# Changing a minibinder against an HNH endonuclease, one residue at a time

The surface covered by the binder combined a helical stretch bearing arginines and aromatic rings, a group of strands dotted with glycines, and the loops adjoining them. It belonged to an HNH endonuclease from Enterobacterales, and the binder was a helical miniprotein of 94 residues.

Target sequence: MAKEPAIEFLRECLCYNPETGVIIWLPRPRIHFATERVFKTWHSRFCGKLAGGVNSNGYIEIGIQGRLMKGHRIAWALSYGEYPSGDIDHINGVRDDNRLINLRDVTRRGNSRNAARHSNNSSGISGVYWHIRDNRWVAAINFAGMQRHLGYYPCLIDAAAARKSAELKYGYHENHGRAQQ

Starting binder sequence: PSMEEITQQLMRDLLKMEGKSFKEAKRLLSQAAKKFKDRVKKISKSEEKYKKFEKKVNRVEKSFLKALDELEEDGEPIDVIEITDMFILEALLQ

The predicted pose of the binder on its target:
Amino acid sequence: MAKEPAIEFLRECLCYNPETGVIIWLPRPRIHFATERVFKTWHSRFCGKLAGGVNSNGYIEIGIQGRLMKGHRIAWALSYGEYPSGDIDHINGVRDDNRLINLRDVTRRGNSRNAARHSNNSSGISGVYWHIRDNRWVAAINFAGMQRHLGYYPCLIDAAAARKSAELKYGYHENHGRAQQ
Amino acid sequence: PSMEEITQQLMRDLLKMEGKSFKEAKRLLSQAAKKFKDRVKKISKSEEKYKKFEKKVNRVEKSFLKALDELEEDGEPIDVIEITDMFILEALLQ
């Protein structure tokens, strides 16, 4: 009935890792919320954490914009920039396994265009990645051929700030998106 | 009714808080939580699993009633969509 959220809105809220199937909450812009209190409450509770949960039918569901969305539809939309034409089928039959290779748009399965490309980066920020076991963001920096662990953070913004601070401290010059060559 | 249908009804019930006073919103929140628990109880196959679920929903309900109290104290509007989404997320997660 109601339209699914704009994909750009999804990109402001969520990060999808196609290799693990994991979807996590990003720091969301203040403008998404009516009040500073709700903005801070949301960030305290959900920022940087796993999005959604497994419903009784075994699917990941995520509440967003007053809608219950299937995780596999979000994963598809974030990967391809468009919602699937029909239903999504989980190739191995495991409904909460949302790795991209396990997802097939039913309307396209008879049309040999299933070789999907994807790129994945849990944060899109160099040296900042999601640590699944600890439910925290990790900031790290490579300097002089050695990786230096900067810390674990509950929120992506804090991990990104730590990375930026380290870049300044170690004198990164031209390629802040990559550790030393 | 399936668990998916029950969860959809919970979302619709919570969204009824839109445009309501704080007193009415708190009543609607509690009513939605009660209906949700009652509906899940009717389809539950395990008393032990239902009791764990009920405890979680009660905790989530208490947390969001407190959130509504805090918004009322500060004179801030109810952000119904975001509160509804947060309630659903916490009730679905372990």
């Amino acid at each position: 009935m109601a339209k699914e959220p704009a994909i750009e809105f999804l990109r402001e809220c969520l990060c999808y890792n196609p290799e693990t199937g994991v979807i996590i909450w990003l720091p969301r812009p203040r403008i998404h919320f009516a009040t500073e209190r709700v903005f801070k409450t949301w960030h305290s509770r959900f920022c940087g954490k796993l999005a959604g949960g497994v419903n009784s039918n075994g699917y990941i569901e995520i509440g967003i914009q007053g809608r219950l969305m299937k995780g596999h539809r979000i994963a598809w939309a974030l990967s391809y920039g468009e919602y699937p034409s029909g239903d999504i089928d989980h190739i191995n039959g495991v409904r909460d396994d949302n790795r991209l290779i396990n997802l097939r748009d039913v309307t396209r399965r008879g049309n040999s265009r299933n070789a999907a490309r994807h790129s994945n980066n849990s944060s899109g920020i160099s040296g900042v990645y999601w640590h699944i076991r600890d439910n925290r963001w990790v900031a790290a920096i490579n300097f002089a051929g050695m990786q230096r662990h900067l810390g674990y953070y509950p929120c992506l913004i804090d991990a990104a700030a730590a990375r930026k601070s380290a870049e300044l401290k170690y004198g990164y010059h031209e390629n802040h998106g990559r550790a030393q060559q | 009714p399936s668990m998916e249908e029950i969860t959809q009804q919970l979302m619709r019930d919570l969204l009824k808080m839109e445009g309501k006073s704080f007193k009415e919103a708190k009543r609607l929140l509690s009513q939605a939580a009660k209906k949700f628990k009652d509906r899940v109880k009717k389809i539950s196959k395990s008393e032990e699993k239902y009791k764990k679920f009920e405890k979680k929903v009660n905790r989530v309900e208490k947390s969001f009633l407190k959130a509504l109290d805090e918004l009322e104290e500060d004179g801030e509007p109810i952000d119904v969509i975001e509160i509804t989404d947060m309630f659903i997320l916490e009730a679905l997660l372990q």

All structures and outcomes here came from computational prediction, and none was confirmed by experiment. Each mutant was compared with the baseline, meaning the best design up to that point, beginning with the starting binder.

## L15Y

Replacing the binder's Leu15 with tyrosine decreased predicted affinity sharply. The leucine, in helix 1, had only grazed the target's Gly66, and the mutant could not be placed on the target with confidence. So light a contact did not explain the loss, although the larger ring may have lacked room. Leu15 stayed.

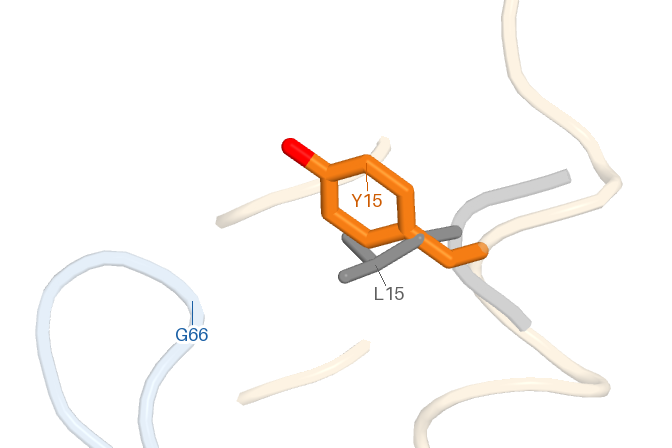
L15Y beside the target's Gly66, with the old side chain in gray, the new one in orange and the target in blue. Only one of the repeated predictions is pictured each time, with dashes for its possible hydrogen bonds; some don't hold up in repeat predictions, and the text doesn't count them.

## M86V

The M86V mutant scored far below the baseline. In helix 4 of the binder, Met86 had rested against the target's Trp42 and Phe46, whereas valine gave no reliable model of the complex. Methionine is long and flexible enough to fit against aromatic rings, which a short, branched valine probably could not reach. The change was dropped.

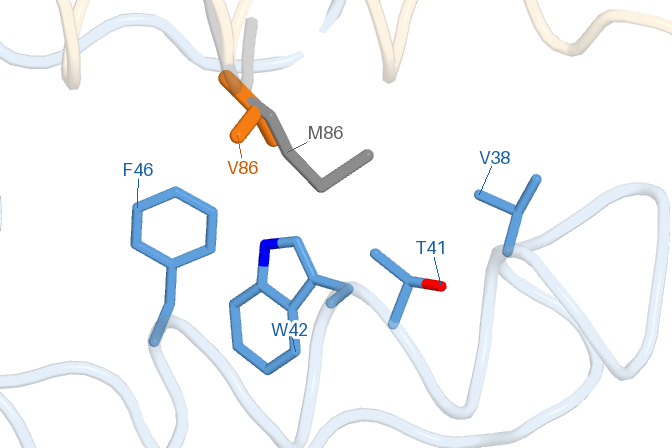
M86V laid onto the baseline's pose, with the target's Val38, Thr41, Trp42 and Phe46.

## D74Y

With D74Y, in helix 3, predicted affinity was essentially unchanged. The binder's Asp74 had formed a salt bridge with the target's Arg37, and tyrosine lay against that arginine instead. The binder's Glu70 lost its contacts with Arg37, while its Glu76 gained a salt bridge there, suggesting that these acids could stand in for one another. The baseline kept Asp74.

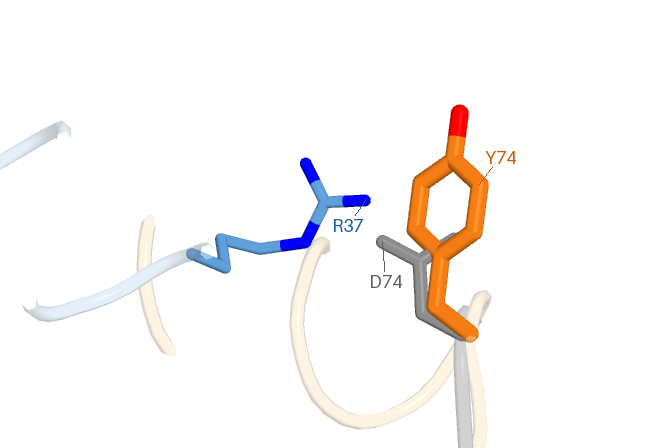
D74Y next to the target's Arg37.

## M3L

Changing the binder's Met3 to leucine left the mutant about level with the baseline. Both side chains, near the start of helix 1, touched the target's Ser56, so either hydrophobic residue seemed adequate. Added packing between the binder's Glu4 and the target's Glu61 brought no evident benefit, and Met3 remained.

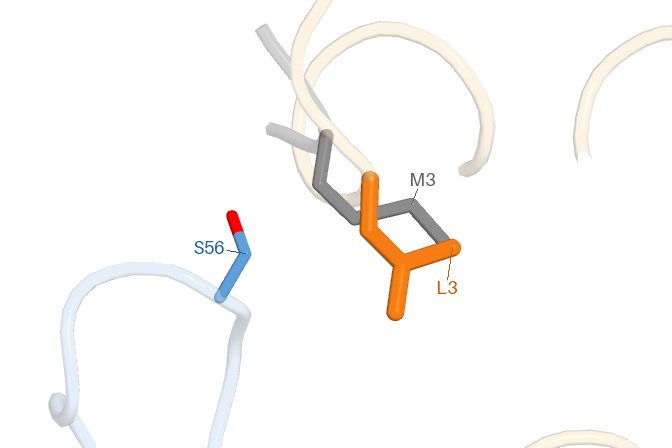
M3L next to the target's Ser56.

## L93F

Predicted affinity increased greatly with L93F, at the end of helix 4. Leucine had reached only the target's Gly52, but phenylalanine extended across Gly52, Gly53 and Glu61. Glycines leave the backbone exposed, and a flat ring probably covered that surface better than a branched side chain could. This mutant became the baseline.

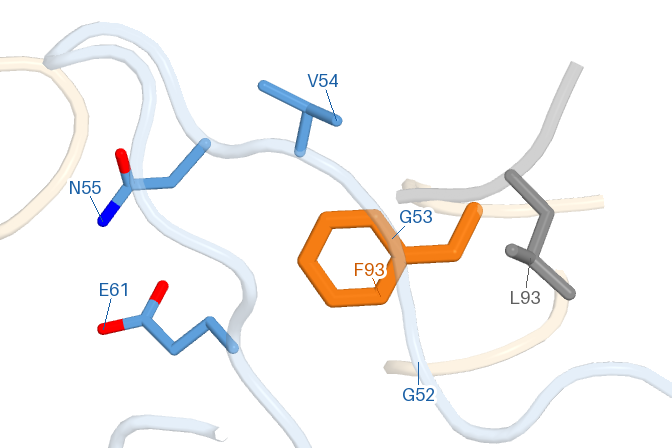
L93F with the target's Gly52, Gly53, Val54, Asn55 and Glu61.

## D85N

D85N, in helix 4, caused a large decrease in predicted affinity. The binder's Asp85 had lain against the target's Gly63 and Ile64 and hydrogen-bonded to the backbone of Gln65 and Gly66. Asparagine preserved all of this except the bond to Gln65, while the binder's Gln8 lost touch with the target's Leu68. Aspartate can accept hydrogen bonds on both side-chain oxygens, which may have suited this loop better than a neutral amide did. Asp85 was retained.

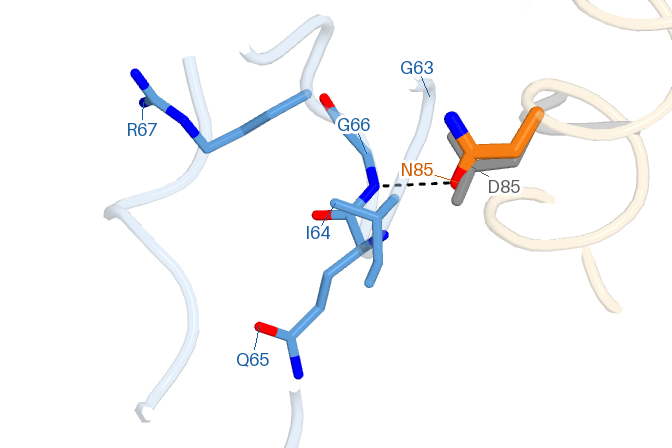
D85N with the target's Gly63 through Arg67.

## D79M

Methionine in place of the binder's Asp79 scored far below the baseline. From the loop before helix 4, the aspartate had hydrogen-bonded to the backbone of the target's Ala34 and nestled against Ala34 and Val38. The mutant's position on the target was uncertain. A methionine side chain cannot make the same bond, so the change plausibly removed an anchor, and it was not kept.

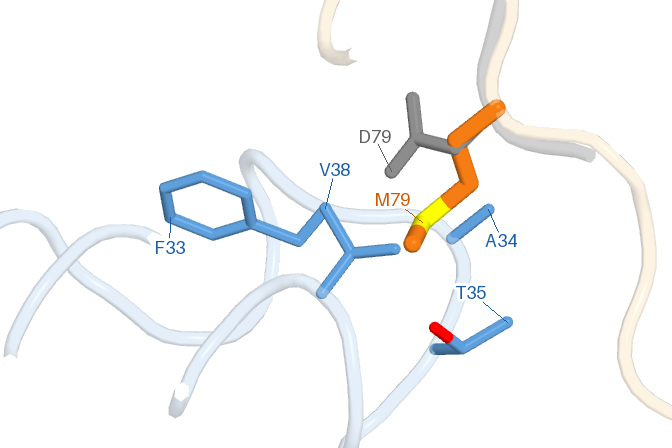
D79M laid onto the baseline's pose, with the target's Phe33, Ala34, Thr35 and Val38.

## L89M

The L89M mutant scored above the baseline. In helix 4, leucine had contacted the target's Trp25 and Phe46; methionine kept Phe46 and exchanged Trp25 for Ile62 and Gly63. Its unbranched chain may have settled more easily against the target's strand. Although the binder's Glu90 lost its packing against the target's Arg45, the change was carried forward alongside L93F.

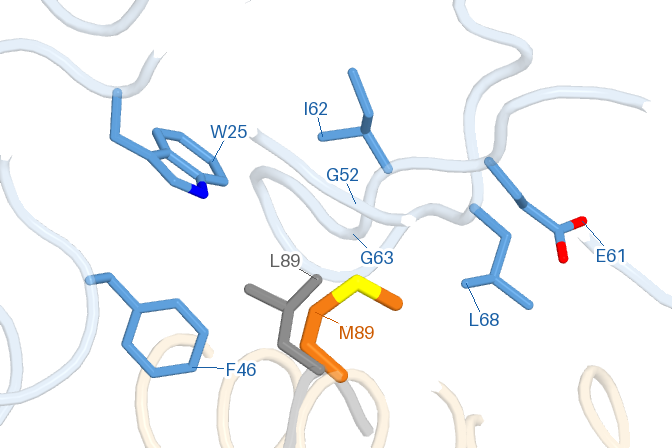
L89M among target residues including Trp25, Phe46, Ile62 and Gly63.

## F64D

F64D made no appreciable difference to predicted affinity. The binder's Phe64, in helix 3, had only brushed the target's Arg45, and aspartate formed a salt bridge with it. The binder's Glu90 and Gln94 gained packing against the target's Arg45 and Phe46, respectively, while its Phe93 lost the target's Val54. An exposed salt bridge often barely repays the cost of shedding water, which may have applied here. Phe64 stayed.

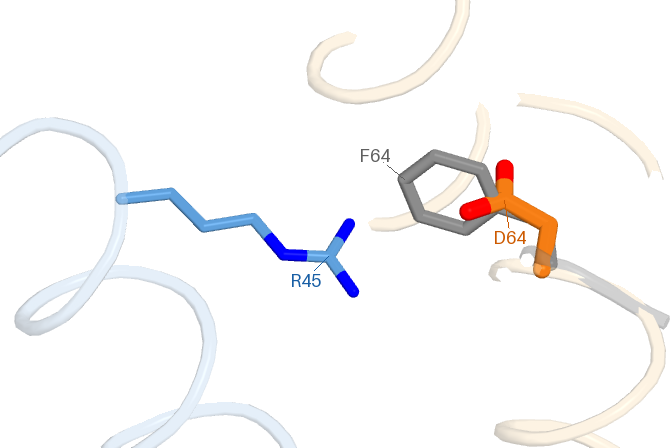
F64D beside the target's Arg45.

## E70I

Isoleucine at the binder's position 70, in helix 3, scored about the same as the baseline's glutamate. Glu70 had both leaned on the target's Arg37 and paired with its charge, whereas isoleucine supplied only the packing. That salt bridge appeared dispensable, perhaps because the binder's Asp74 also paired with the arginine. The baseline was unchanged.

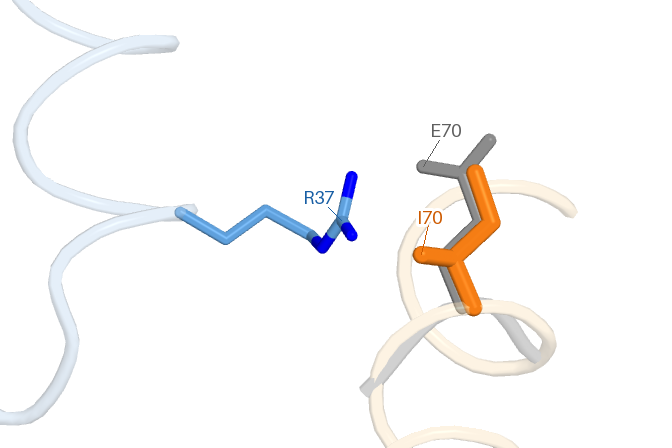
E70I beside the target's Arg37.

## D85K

Predicted affinity decreased steeply when the binder's Asp85 became lysine. In place of the aspartate's well-defined bonds to the backbone of the target's Gln65 and Gly66, no dependable arrangement of the complex emerged. Lysine is long, positive and unable to accept hydrogen bonds with its charged tip, all likely drawbacks against this loop. The change was discarded.

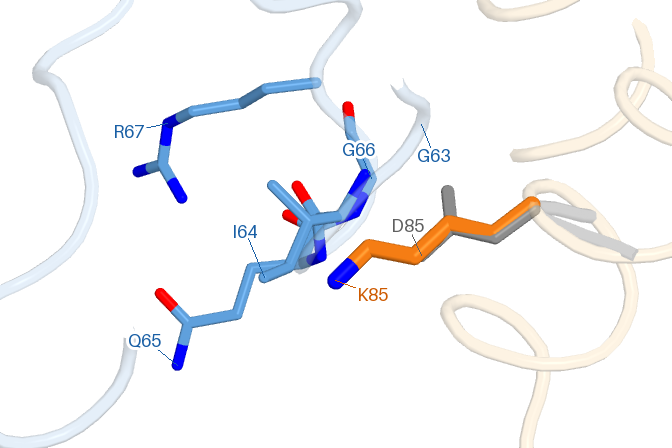
D85K laid onto the baseline's pose, with the target's Gly63 through Arg67.

## P77E

The P77E mutant was roughly on a par with the baseline. In the binder's loop between helices 3 and 4, proline had touched the target's Thr35, and glutamate touched the neighboring Ala34 instead. One peripheral contact apparently served as well as the other, and Pro77 remained.

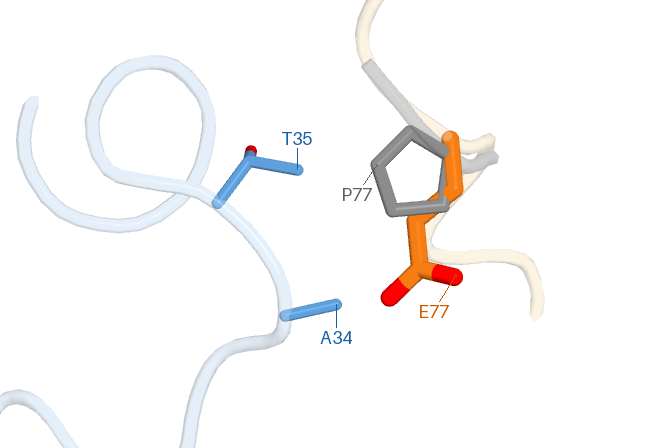
P77E with the target's Ala34 and Thr35.

## E90P

E90P put the mutant far below the baseline. The binder's Glu90 had made a salt bridge with the target's Arg45 and rested on Phe46, but proline held no consistent contact. The binder's Leu71 and Met89 also parted from the target's Val38 and Gly63, respectively. Proline lacks the backbone hydrogen that a helix needs, so distortion of helix 4 may have added to the loss of the side chain's contacts. Glu90 was kept.

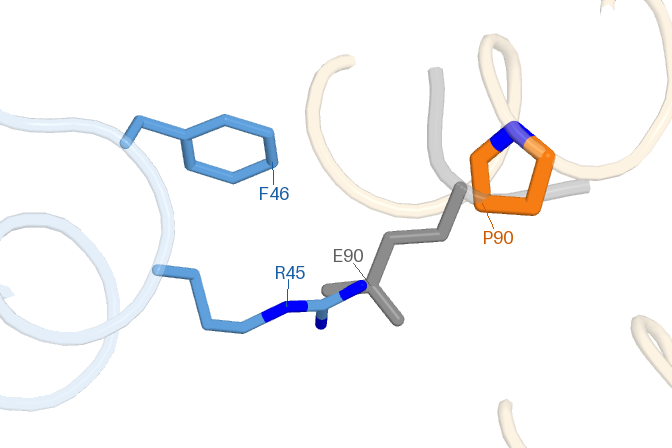
E90P with the target's Arg45 and Phe46.

## D85P

Proline at the binder's position 85 decreased predicted affinity. It sat against the target's Gly63 and Gly66 but lost the aspartate's hydrogen bonds and its contact with Ile64. The binder's Leu71 and Met86 also lost the target's Thr35 and Thr41, respectively.

The decrease was milder than those seen with asparagine or lysine. A new backbone-to-backbone hydrogen bond between the binder's Ile81 and the target's Gly66 may have compensated in part, as may renewed packing of the binder's Glu90 on the target's Arg45. Asp85 again stayed.

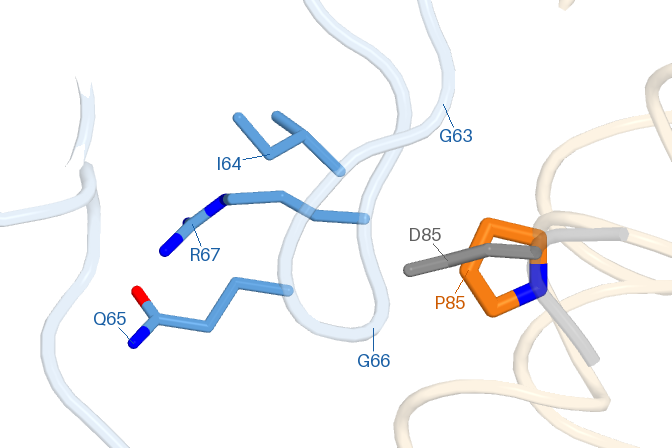
D85P with the target's Gly63 through Arg67.

## F93S

The F93S mutant scored below the baseline. The binder's Phe93 had covered the target's Gly52, Gly53, Val54 and Glu61, whereas serine made no lasting contact. The binder's Glu90 regained packing on the target's Arg45, but this evidently did not make up for the ring. The result supported the idea that this patch favored a broad side chain, and Phe93 was retained.

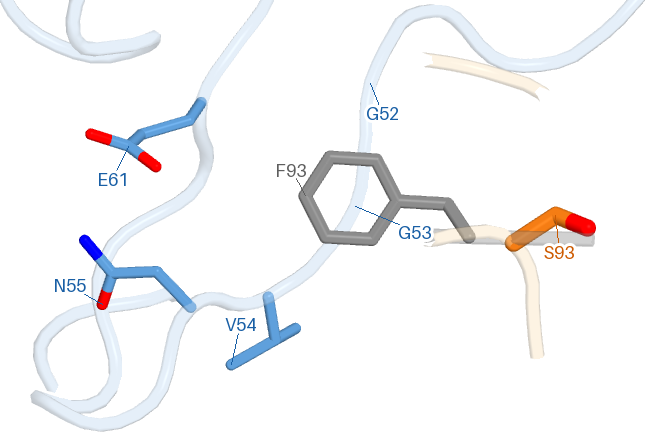
F93S with the target's Gly52, Gly53, Val54, Asn55 and Glu61.

## F93W

Predicted affinity held steady with F93W. Like phenylalanine, tryptophan covered the target's Gly52, Gly53 and Glu61, and it replaced the packing on Val54 with a hydrogen bond to that residue's backbone. Nearby, the binder's Met89 shifted from the target's Ile62 to Trp25. Either aromatic ring seemed sufficient, so the baseline kept phenylalanine.

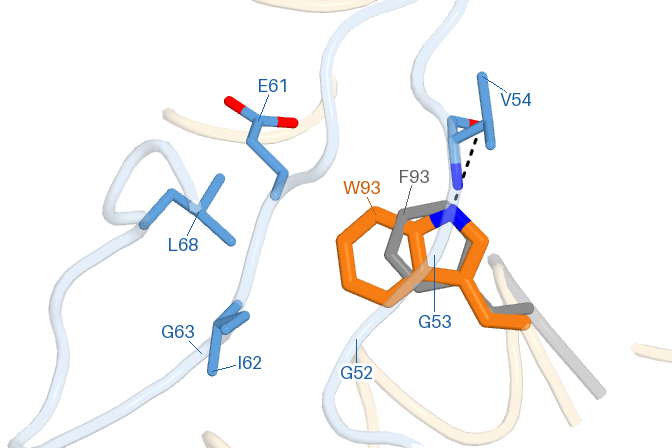
F93W among target residues including Gly52, Gly53, Val54 and Glu61.

## A67L

Changing the binder's Ala67 to leucine increased predicted affinity. The alanine, in helix 3, had made no persistent contact, while leucine reached the target's Arg37. Arginine has a hydrocarbon stem beneath its charged tip, and leucine probably helped by burying more of that side chain while the existing salt bridges stayed intact. The change was adopted.

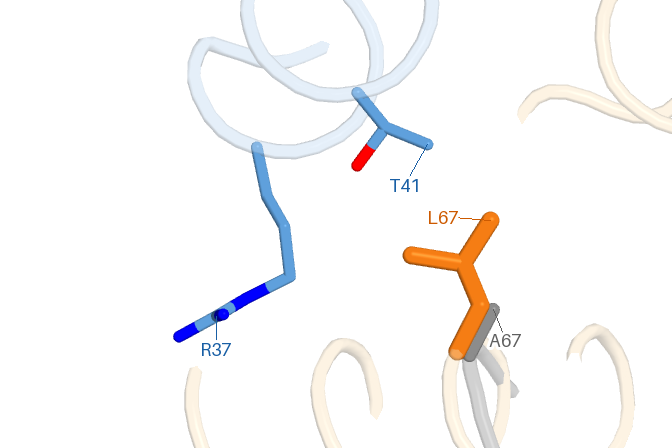
A67L with the target's Arg37 and Thr41.

## A67L, L89M and L93F together

The best design of the series carried A67L, L89M and L93F. It scored far above the starting binder, and its interface was modelled with confidence.

Final binder sequence: PSMEEITQQLMRDLLKMEGKSFKEAKRLLSQAAKKFKDRVKKISKSEEKYKKFEKKVNRVEKSFLKLLDELEEDGEPIDVIEITDMFIMEALFQ

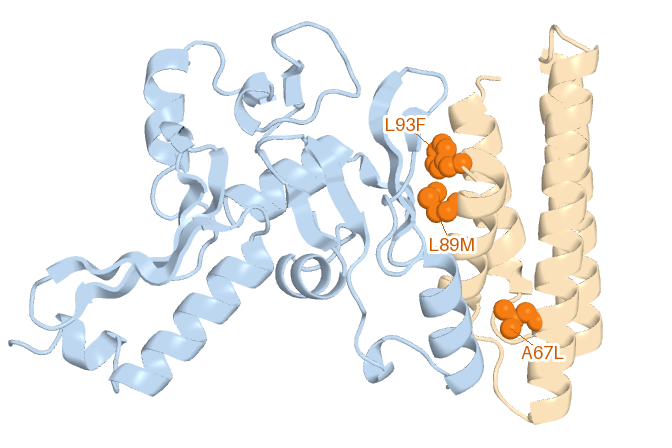
The whole final complex, with the target in pale blue, the binder in pale orange and the side chains that differ from the start as orange spheres.

## What the predictions favored against this target

The binder's helix 4 carried much of the interface. The predictions favored aspartate at position 85, facing the backbone of the target's Gln65 and Gly66, and flexible methionines at 86 and 89, around the target's Phe46. They also favored an aromatic ring at binder position 93, over the target's Gly52 and Gly53. Outside that helix, they preferred the binder's Asp79 for its hydrogen bond to the target's Ala34, and a leucine at binder position 67 to reach the target's Arg37.

Binder positions 3, 64, 70, 74 and 77 each tolerated the one alternative tried, and adding or removing a salt bridge among them made little difference. The changes to avoid in the binder were replacing the aspartates that bonded to the target's backbone, shortening the side chains at 86 or 93, putting proline in place of Glu90, and introducing a bulky tyrosine at 15.